The target is a WGR domain-containing protein from Rickettsia.

Target sequence: MAYYWTKDHKYYRLTTQDNLFGTTDLICSWGTLYSNQGNYKVIHCNSQYEIDTHIKRITKIRKARGYILIHTNKA

Starting antibody Fv, with its heavy (HC) and light (LC) chains each numbered sequentially: VH: QVQLVQSGAEVKKPGASVKVSCKAFGYTFTSNNIHWVRQAPGQGLEWVGWINPNSGRTRYAQKFQGRVTMTRDTSISTAYMELSRLRSDDTAVYYCARLFYTKDDKLKDYWGQGTMVTVSS VL: DIQMTQSPSSVSASVGDRVTIACQASQSILDALNWYQQRPGKAPQLLIYKASTLESGVPSRFSGSGSGTDFTLTINSLQPEDFATYYCQQVFNPPGTFGGGTKLEIK

Predicted structure:
Amino acid sequence: MAYYWTKDHKYYRLTTQDNLFGTTDLICSWGTLYSNQGNYKVIHCNSQYEIDTHIKRITKIRKARGYILIHTNKA
Amino acid sequence: QVQLVQSGAEVKKPGASVKVSCKAFGYTFTSNNIHWVRQAPGQGLEWVGWINPNSGRTRYAQKFQGRVTMTRDTSISTAYMELSRLRSDDTAVYYCARLFYTKDDKLKDYWGQGTMVTVSS
Amino acid sequence: DIQMTQSPSSVSASVGDRVTIACQASQSILDALNWYQQRPGKAPQLLIYKASTLESGVPSRFSGSGSGTDFTLTINSLQPEDFATYYCQQVFNPPGTFGGGTKLEIK
């Protein structure tokens, strides 16, 4: 699962990953296009409900800040 | 309080199987995965796999695929690891461990005392 | 699989010394690194998680740093009870690979 937003030269990426604890991490990363420098945040989720709730919250924030969703992969 | 208690030491011949148990006390057994980690004498730690006690789903390290089976019995809060077609290099202490994040985002670990499995002719 | 390379394999040091132990992942694991202490004859115990967060009850002379692929465990002012073997483990994804360990001997 992946979401990718951009605004001007900035990006925001959200991906999911199975962790060693048998649960799902949301990996949020952001930075400037063409830069190898960026920031990340990991959100530990224990259910699909928590995953969906965070995705909705992040989507709302990105849209409010003027980011445009470029790509999403829900598989 | 929270405790993982493992079955006793085993001595096996090459080609046999061994089944190690790990009984959980002091918490809801189905809430977190049980990991299995082994350590050959004088050697480092090696992750074997984990089981989700609620669903029964497992994940094994590739090296053990086809030889290890992890199971559980939720009625007695016990996880099991069975290793088949034993070889002398399977001689190790086998640990079960609980590793999980609390609601306030702190990681906690609880380990069994270890079970020595010796494989010798 | 993510390989974890830990160095040195052993170190001899005196009480009061500062010791550093390195761990390198074969690919980025972000901050998903645990450090464990294992005393002779005992199960491992978690010291540090998320690369730098001390577990409850761990003395402040222990610290961890790093992100991505390169990580360090530091023991400031080594004490006699710190004689043990130390392991890193990536907890980013299965299989949860450990480093080879570092045996710390007190002289």
């Amino acid at each position: 699962m992946a979401y990718y937003w951009t605004k001007d030269h900035k990006y925001y990426r959200l991906t999911t990953q199975d962790n060693l604890f048998g649960t799902t991490d949301l990996i949020c990363s952001w930075g400037t296009l063409y830069s190898n420098q960026g920031n990340y945040k990991v959100i530990h989720c224990n259910s699909q409900y928590e995953i969906d709730t965070h995705i909705k919250r992040i989507t709302k924030i990105r849209k409010a800040r003027g980011y445009i969703l470029i790509h999403t992969n829900k598989a | 309080q929270v405790q993982l208690v493992q079955s006793g030491a085993e001595v096996k011949k090459p080609g046999a199987s061994v089944k190690v148990s790990c009984k959980a006390f002091g918490y809801t057994f189905t809430s977190n995965n049980i990991h299995w980690v082994r350590q050959a004498p004088g050697q480092g730690l090696e992750w074997v796999g984990w089981i989700n006690p609620n669903s029964g789903r497992t994940r094994y390290a590739q090296k053990f695929q086809g030889r290890v089976t992890m199971t559980r019995d939720t009625s007695i809060s016990t996880a099991y690891m069975e290793l088949s077609r034993l070889r002398s290099d399977d001689t190790a202490v086998y640990y079960c461990a609980r590793l999980f994040y609390t609601k306030d985002d702190k990681l906690k670990d609880y380990w069994g005392q270890g079970t020595m499995v010796t494989v010798s002719s | 699989d993510i390989q974890m390379t830990q160095s040195p394999s052993s170190v001899s040091a005196s009480v009061g010394d500062r010791v550093t132990i390195a761990c390198q992942a074969s690919q980025s694991i972000l901050d998903a690194l645990n450090w464990y202490q294992q005393r002779p004859g005992k199960a491992p115990q978690l010291l540090i998680y998320k690369a730098s967060t001390l577990e409850s009850g761990v003395p402040s002379r222990f610290s961890g740093s790093g992100s991505g692929t390169d990580f360090t465990l530091t023991i400031n002012s080594l004490q006699p009870e710190d004689f043990a073997t130390y392991y890193c483990q990536q907890v980013f994804n299965p299989p949860g690979t450990f480093g080879g360990g570092t045996k710390l001997e007190i002289k």

Nothing here is measured in a laboratory: every structure and every effect is a computational prediction.

The first candidate carries LC N93Q + G96D, and the predicted consequence for complex formation is a large loss. In the starting design, both CDR-L3 residues graze target L20, and LC N93 also brushes target Q17 and D18. The variant cannot be placed reliably on the target. A charged side chain replacing glycine beside a leucine may be hard to accommodate, but the two mutations are not separated, and neither is kept.

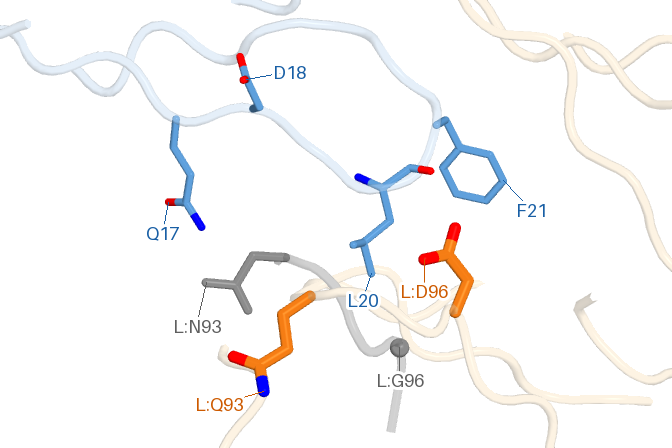
LC N93Q + G96D, with old side chains in gray, new ones in orange, and target Q17, D18, L20 and F21 in blue. Throughout, dashed lines are the polar contacts of just the one model drawn; only those that persist from model to model count as bonds in the text.

The HC Y101R variant shows neither gain nor loss in predicted binding. Like tyrosine, arginine at this CDR-H3 position rests against target F21 and H44, and it adds a salt bridge to D25 and a hydrogen bond to H44. The cost of removing water from the charged groups may offset these additions. The parent sequence, meaning the best design so far, is unchanged.

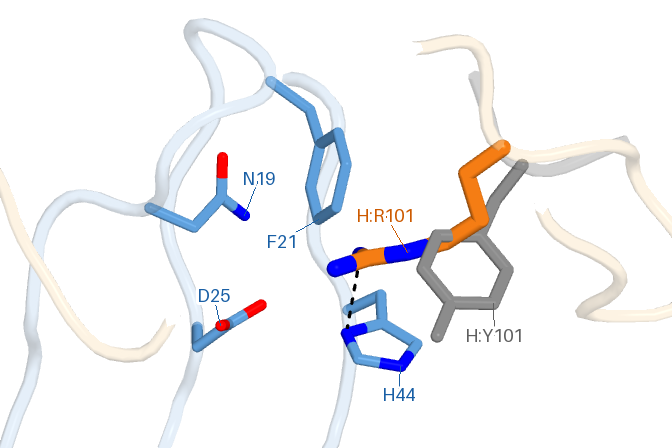
HC Y101R beside target N19, F21, D25 and H44.

For LC V91F, the prediction is a severe setback. Valine in CDR-L3 lies against target L20 and F21, whereas phenylalanine leaves the complex without a dependable arrangement. Both side chains are hydrophobic, so the likely difficulty is the size of the ring in a closely fitted space. Valine stays.

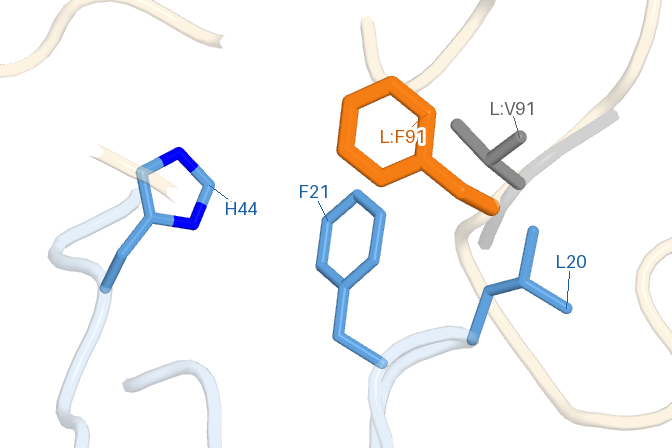
LC V91F with target L20, F21 and H44.

With LC D31N + A32Q, the binder is expected to hold the target more firmly. In CDR-L1, D31 only skims target Y40, and LC A32 has no lasting contact. LC N31 now lies against Y40 and hydrogen-bonds to it through its own backbone, while LC Q32 reaches target V42. Elsewhere, LC P94 gains contact with target N19 and LC F92 loses target I27. Removing a charge and lengthening a side chain could each help, and the pair enters the parent sequence together.

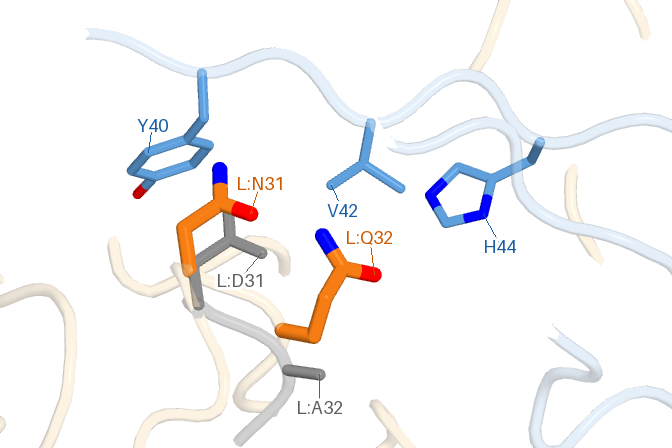
LC D31N + A32Q facing target Y40, V42 and H44.

The binder is next changed by LC L30D, and what follows is a severe impairment of modelled binding. This CDR-L1 leucine covers I27 and Y40 on the target's strands; with aspartate, no trustworthy complex emerges. A short, charged side chain is presumably a poor partner for that largely nonpolar surface, and leucine is retained.

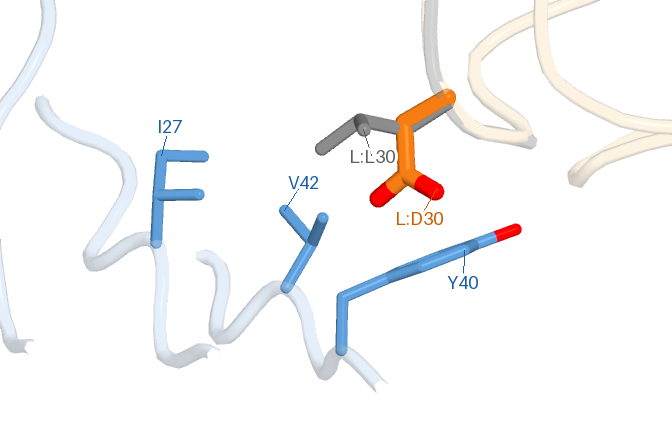
LC L30D, laid onto the parent's pose, with target I27, Y40 and V42.

The computed consequence of LC V91T is a gain in binding. Threonine preserves valine's contacts with target L20 and F21, and its backbone now forms a hydrogen bond with the backbone of L20. LC F92 recovers target I27, although HC N33 stops packing against F21. Since the new bond joins main-chain atoms, the benefit may come from a small adjustment of the loop around a side chain of nearly the same size. The mutation is carried forward.

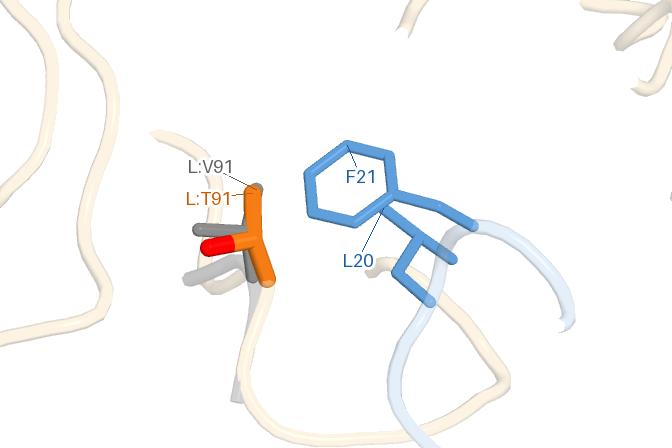
LC V91T next to target L20 and F21.

The HC L99G variant is predicted to bind worse and is dropped. Leucine in CDR-H3 presses against target F21, which glycine scarcely reaches. The hydrogen bonds from HC W50 to the target L20 backbone and from HC Y101 to target H44, both present in the parent sequence by now, also disappear. New contacts elsewhere apparently cannot replace the hydrophobic support for the ring.

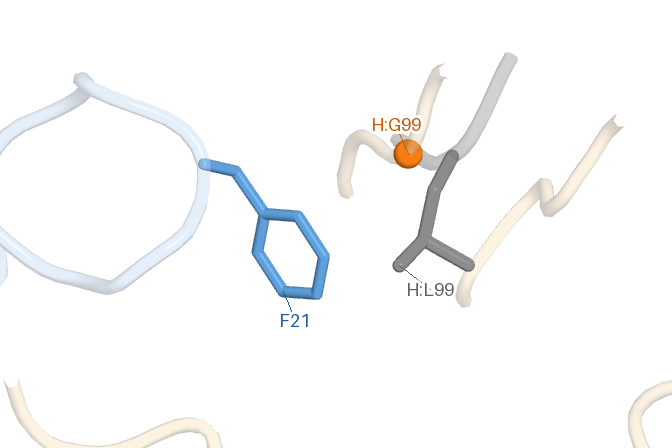
HC L99G beside target F21.

HC H35M amounts to a predicted setback and is not kept. Histidine in CDR-H1 sits against target L20, while methionine makes only marginal contact, and the backbone bond between LC T91 and L20 is lost. Hydrophobicity alone seems insufficient here; the rigid ring may position the target leucine better than a flexible chain does.

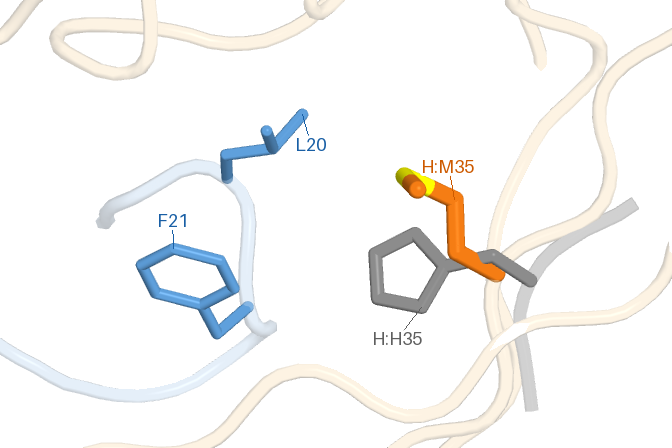
HC H35M with target L20 and F21.

With HC N33M, the binder holds the target less firmly in the prediction. This CDR-H1 asparagine hydrogen-bonds to the backbone of target F21. Methionine exchanges that bond for packing against target F21 and G22, and both HC W50 and LC T91 lose their bonds to the L20 backbone. Polar recognition of this target loop appears to be worth more than added nonpolar contact, so asparagine remains.

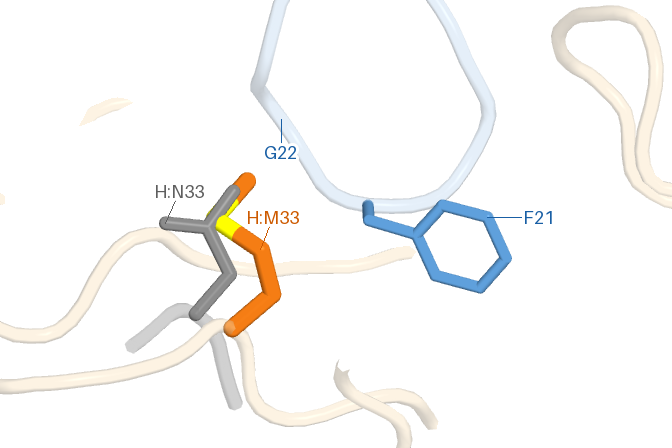
HC N33M alongside target F21 and G22.

When HC Y101N is introduced, modelled binding is impaired. Asparagine retains tyrosine's contacts with target F21 and H44, including the hydrogen bond to H44. The losses lie elsewhere: HC L107 leaves target F21, LC Q32 leaves target V42, and LC F92 loses its backbone bond to target Q17. Given that arginine is tolerated in the starting design, a large side chain here may help to seat the wider interface. Tyrosine is retained.

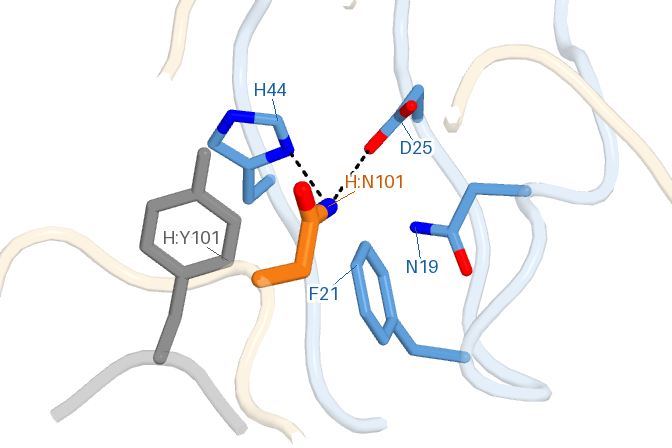
HC Y101N, with the parent laid onto the new pose, near target N19, F21, D25 and H44.

For LC N93T, the predicted effect on complex formation is a gain. Both side chains make only glancing contact with target Q17, D18, N19 and L20. The variant also loses the contact of LC Q32 with target V42 and the backbone bond of LC F92 to target Q17, so the contacts do not explain the result. A β-branched residue might favor a useful CDR-L3 conformation. LC T93 joins the parent sequence.

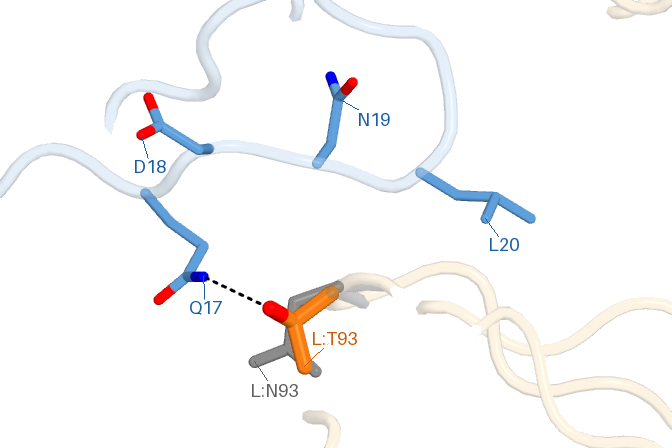
LC N93T near target Q17, D18, N19 and L20.

The LC P94Q variant is expected to bind about as well as the parent sequence. Proline in CDR-L3 rests on target N19 and L20; glutamine keeps the L20 contact and replaces the other with a hydrogen bond to the N19 backbone. The exchange appears even, and proline stays.

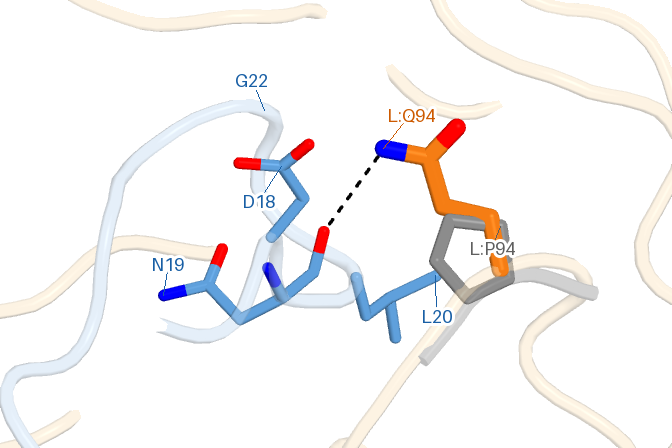
LC P94Q with target D18, N19, L20 and G22.

Taken together, HC L107A + LC L30I are a computed setback. Shortening HC L107 in CDR-H3 removes its contact with target F21. LC I30 keeps leucine's contacts with target I27 and Y40 and adds V42, but LC N31 and the framework residue LC S67 lose their hydrogen bonds to Y40. Either disturbance could be responsible, and neither mutation is adopted.

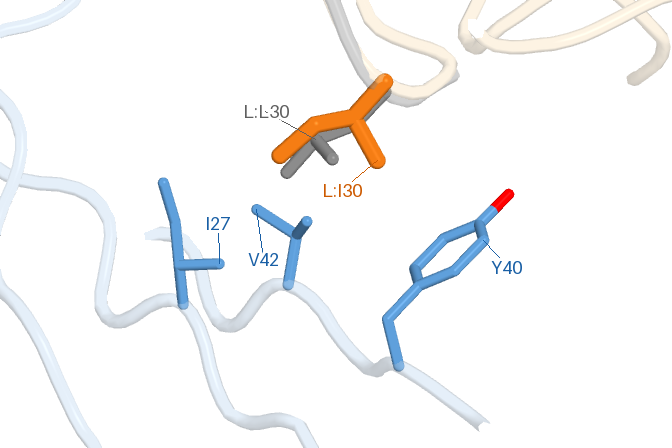
LC L30I against target I27, Y40 and V42.

With HC W50Q, the predicted hold on the target is far weaker. The CDR-H2 tryptophan hydrogen-bonds to the target L20 backbone and lies over G22, whereas glutamine merely brushes target N19 and L20. HC N33 rearranges its bonds to the loop, HC W47 loses target L20, and LC L30 loses target I27. The indole probably matters because it combines a broad surface with a fixed hydrogen-bond donor, and it is retained.

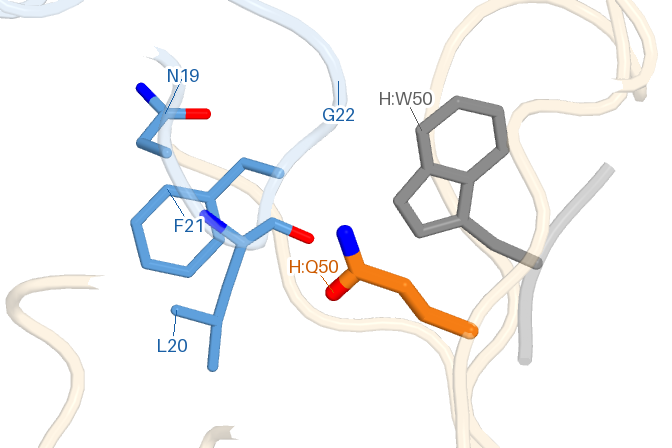
HC W50Q beside target N19, L20, F21 and G22.

The binder is then changed by HC L99Q + LC T91V, and its computed binding is greatly impaired. Glutamine still contacts target F21, as leucine does, and valine still contacts target L20 and F21, but the backbone bond to L20 is gone. The reversion undoes an earlier gain, and a polar amide may suit the phenyl ring poorly, although its share is not isolated. The parent sequence stands.

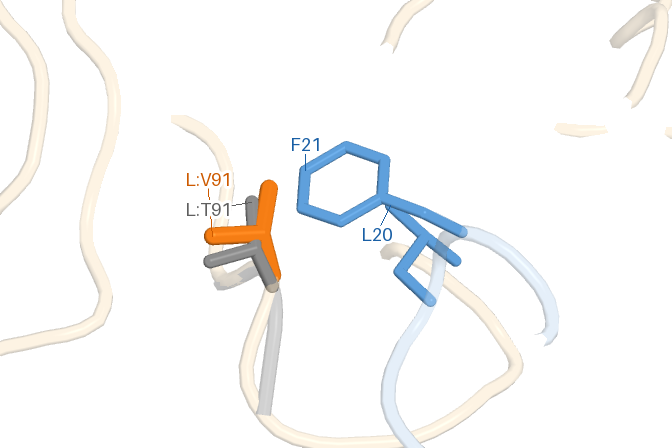
LC T91V with target L20 and F21.

The consequence of LC N31I is a loss of predicted affinity. Asparagine's packing and backbone hydrogen bond with target Y40 give way to a faint contact. The bonds from LC S67 to Y40 and from HC Y101 to target H44 also vanish, although LC L30 gains target V42 and LC Q32 bonds to target D25. A branched hydrophobic residue seems to fit less well beside Y40, and it is not kept.

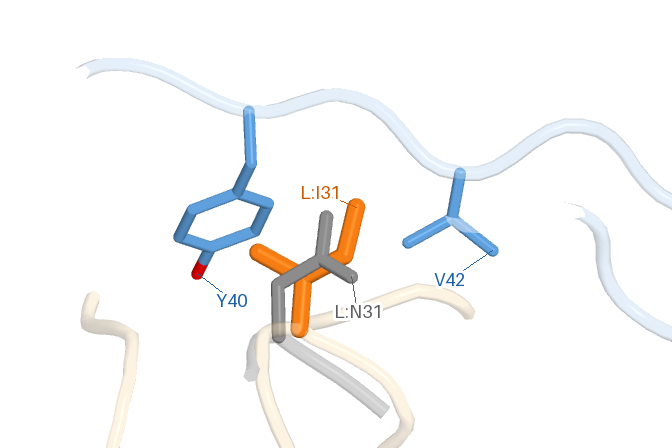
LC N31I near target Y40 and V42.

The HC W50Q + Y101H variant is modelled as binding far worse and is discarded. Glutamine again gives up the bond to target L20 and the contact with G22, while histidine stays against target F21 and H44 without tyrosine's hydrogen bond. HC W50Q alone produces a large loss in the same parent sequence, so it probably accounts for much of this one; histidine does not rescue it.

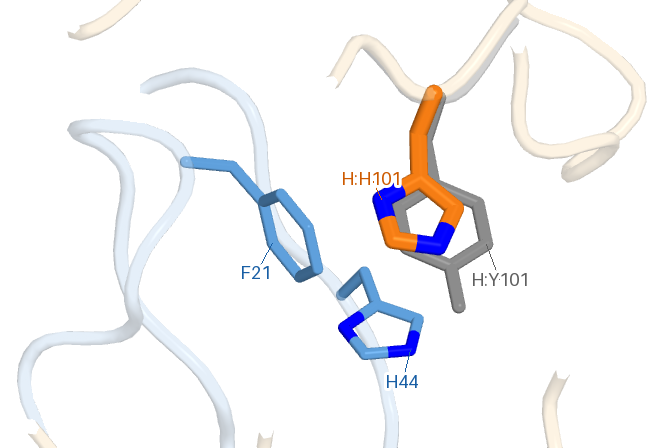
HC Y101H beside target F21 and H44.

HC D104N is, by prediction, a neutral change. Neither aspartate nor asparagine at this CDR-H3 position makes a persistent contact with the target, which is consistent with the charge mattering little. The parent sequence is left as it is.

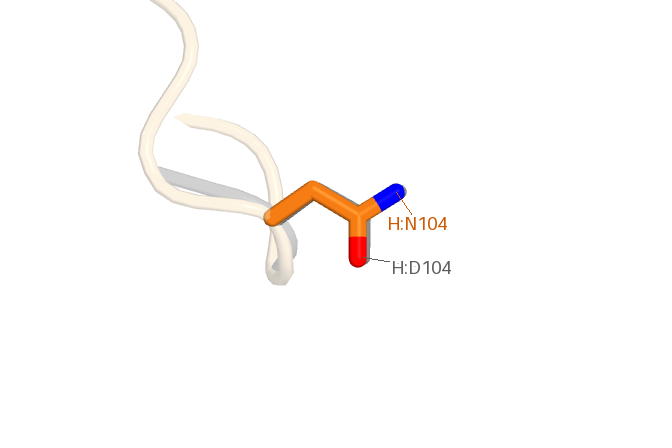
HC D104N, with no target residue close enough to be drawn.

The best design overall carries LC D31N + A32Q + V91T + N93T on an unchanged heavy chain. Its interface is modelled with confidence, and it is predicted to bind far better than the starting design.

Final sequence: VH: QVQLVQSGAEVKKPGASVKVSCKAFGYTFTSNNIHWVRQAPGQGLEWVGWINPNSGRTRYAQKFQGRVTMTRDTSISTAYMELSRLRSDDTAVYYCARLFYTKDDKLKDYWGQGTMVTVSS VL: DIQMTQSPSSVSASVGDRVTIACQASQSILNQLNWYQQRPGKAPQLLIYKASTLESGVPSRFSGSGSGTDFTLTINSLQPEDFATYYCQQTFTPPGTFGGGTKLEIK

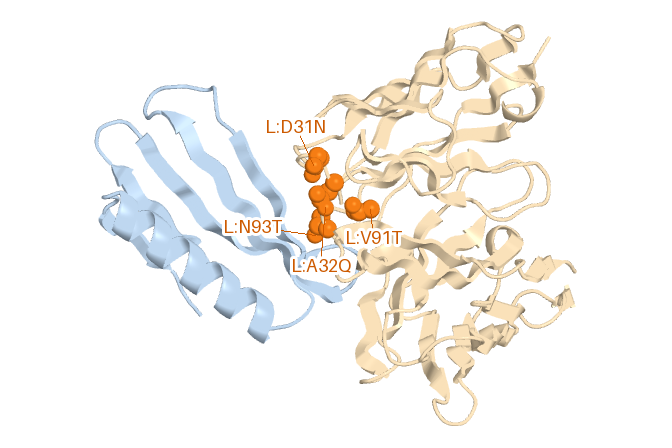
The final complex, with the target in pale blue, the binder in pale orange and the side chains that differ from the start as orange spheres.

The predictions favor a binder that encloses the target's L20 and F21 side chains while hydrogen-bonding to the backbone of their loop. HC H35, HC W47 and LC P94 surround L20, and HC L99, Y101 and L107 surround F21. The loop backbone is held by HC N33, HC W50 and the main chain of LC T91. Among the residues tried, the preferences are asparagine at HC 33, histidine at HC 35, tryptophan at HC 50, leucine at HC 99, and a large residue such as tyrosine or arginine at HC 101. LC 91 touches both target side chains and appears to need a compact residue, with threonine preferred to valine. Threonine is also favored at LC 93, for reasons the contacts leave open.

A second patch, around target I27 and Y40, favors a hydrophobic residue at LC 30 and asparagine at LC 31, whose gain comes jointly with glutamine at LC 32. LC S67 adds a hydrogen bond to Y40, and LC F92 covers target Q17 and I27. Glutamine at LC 94 and asparagine at HC 104 are tolerated without benefit. The predictions argue against a negative charge at LC 30, a bulky ring at LC 91, trimming the side chains around target F21, and trading hydrogen bonds to the target loop's backbone for nonpolar contact alone.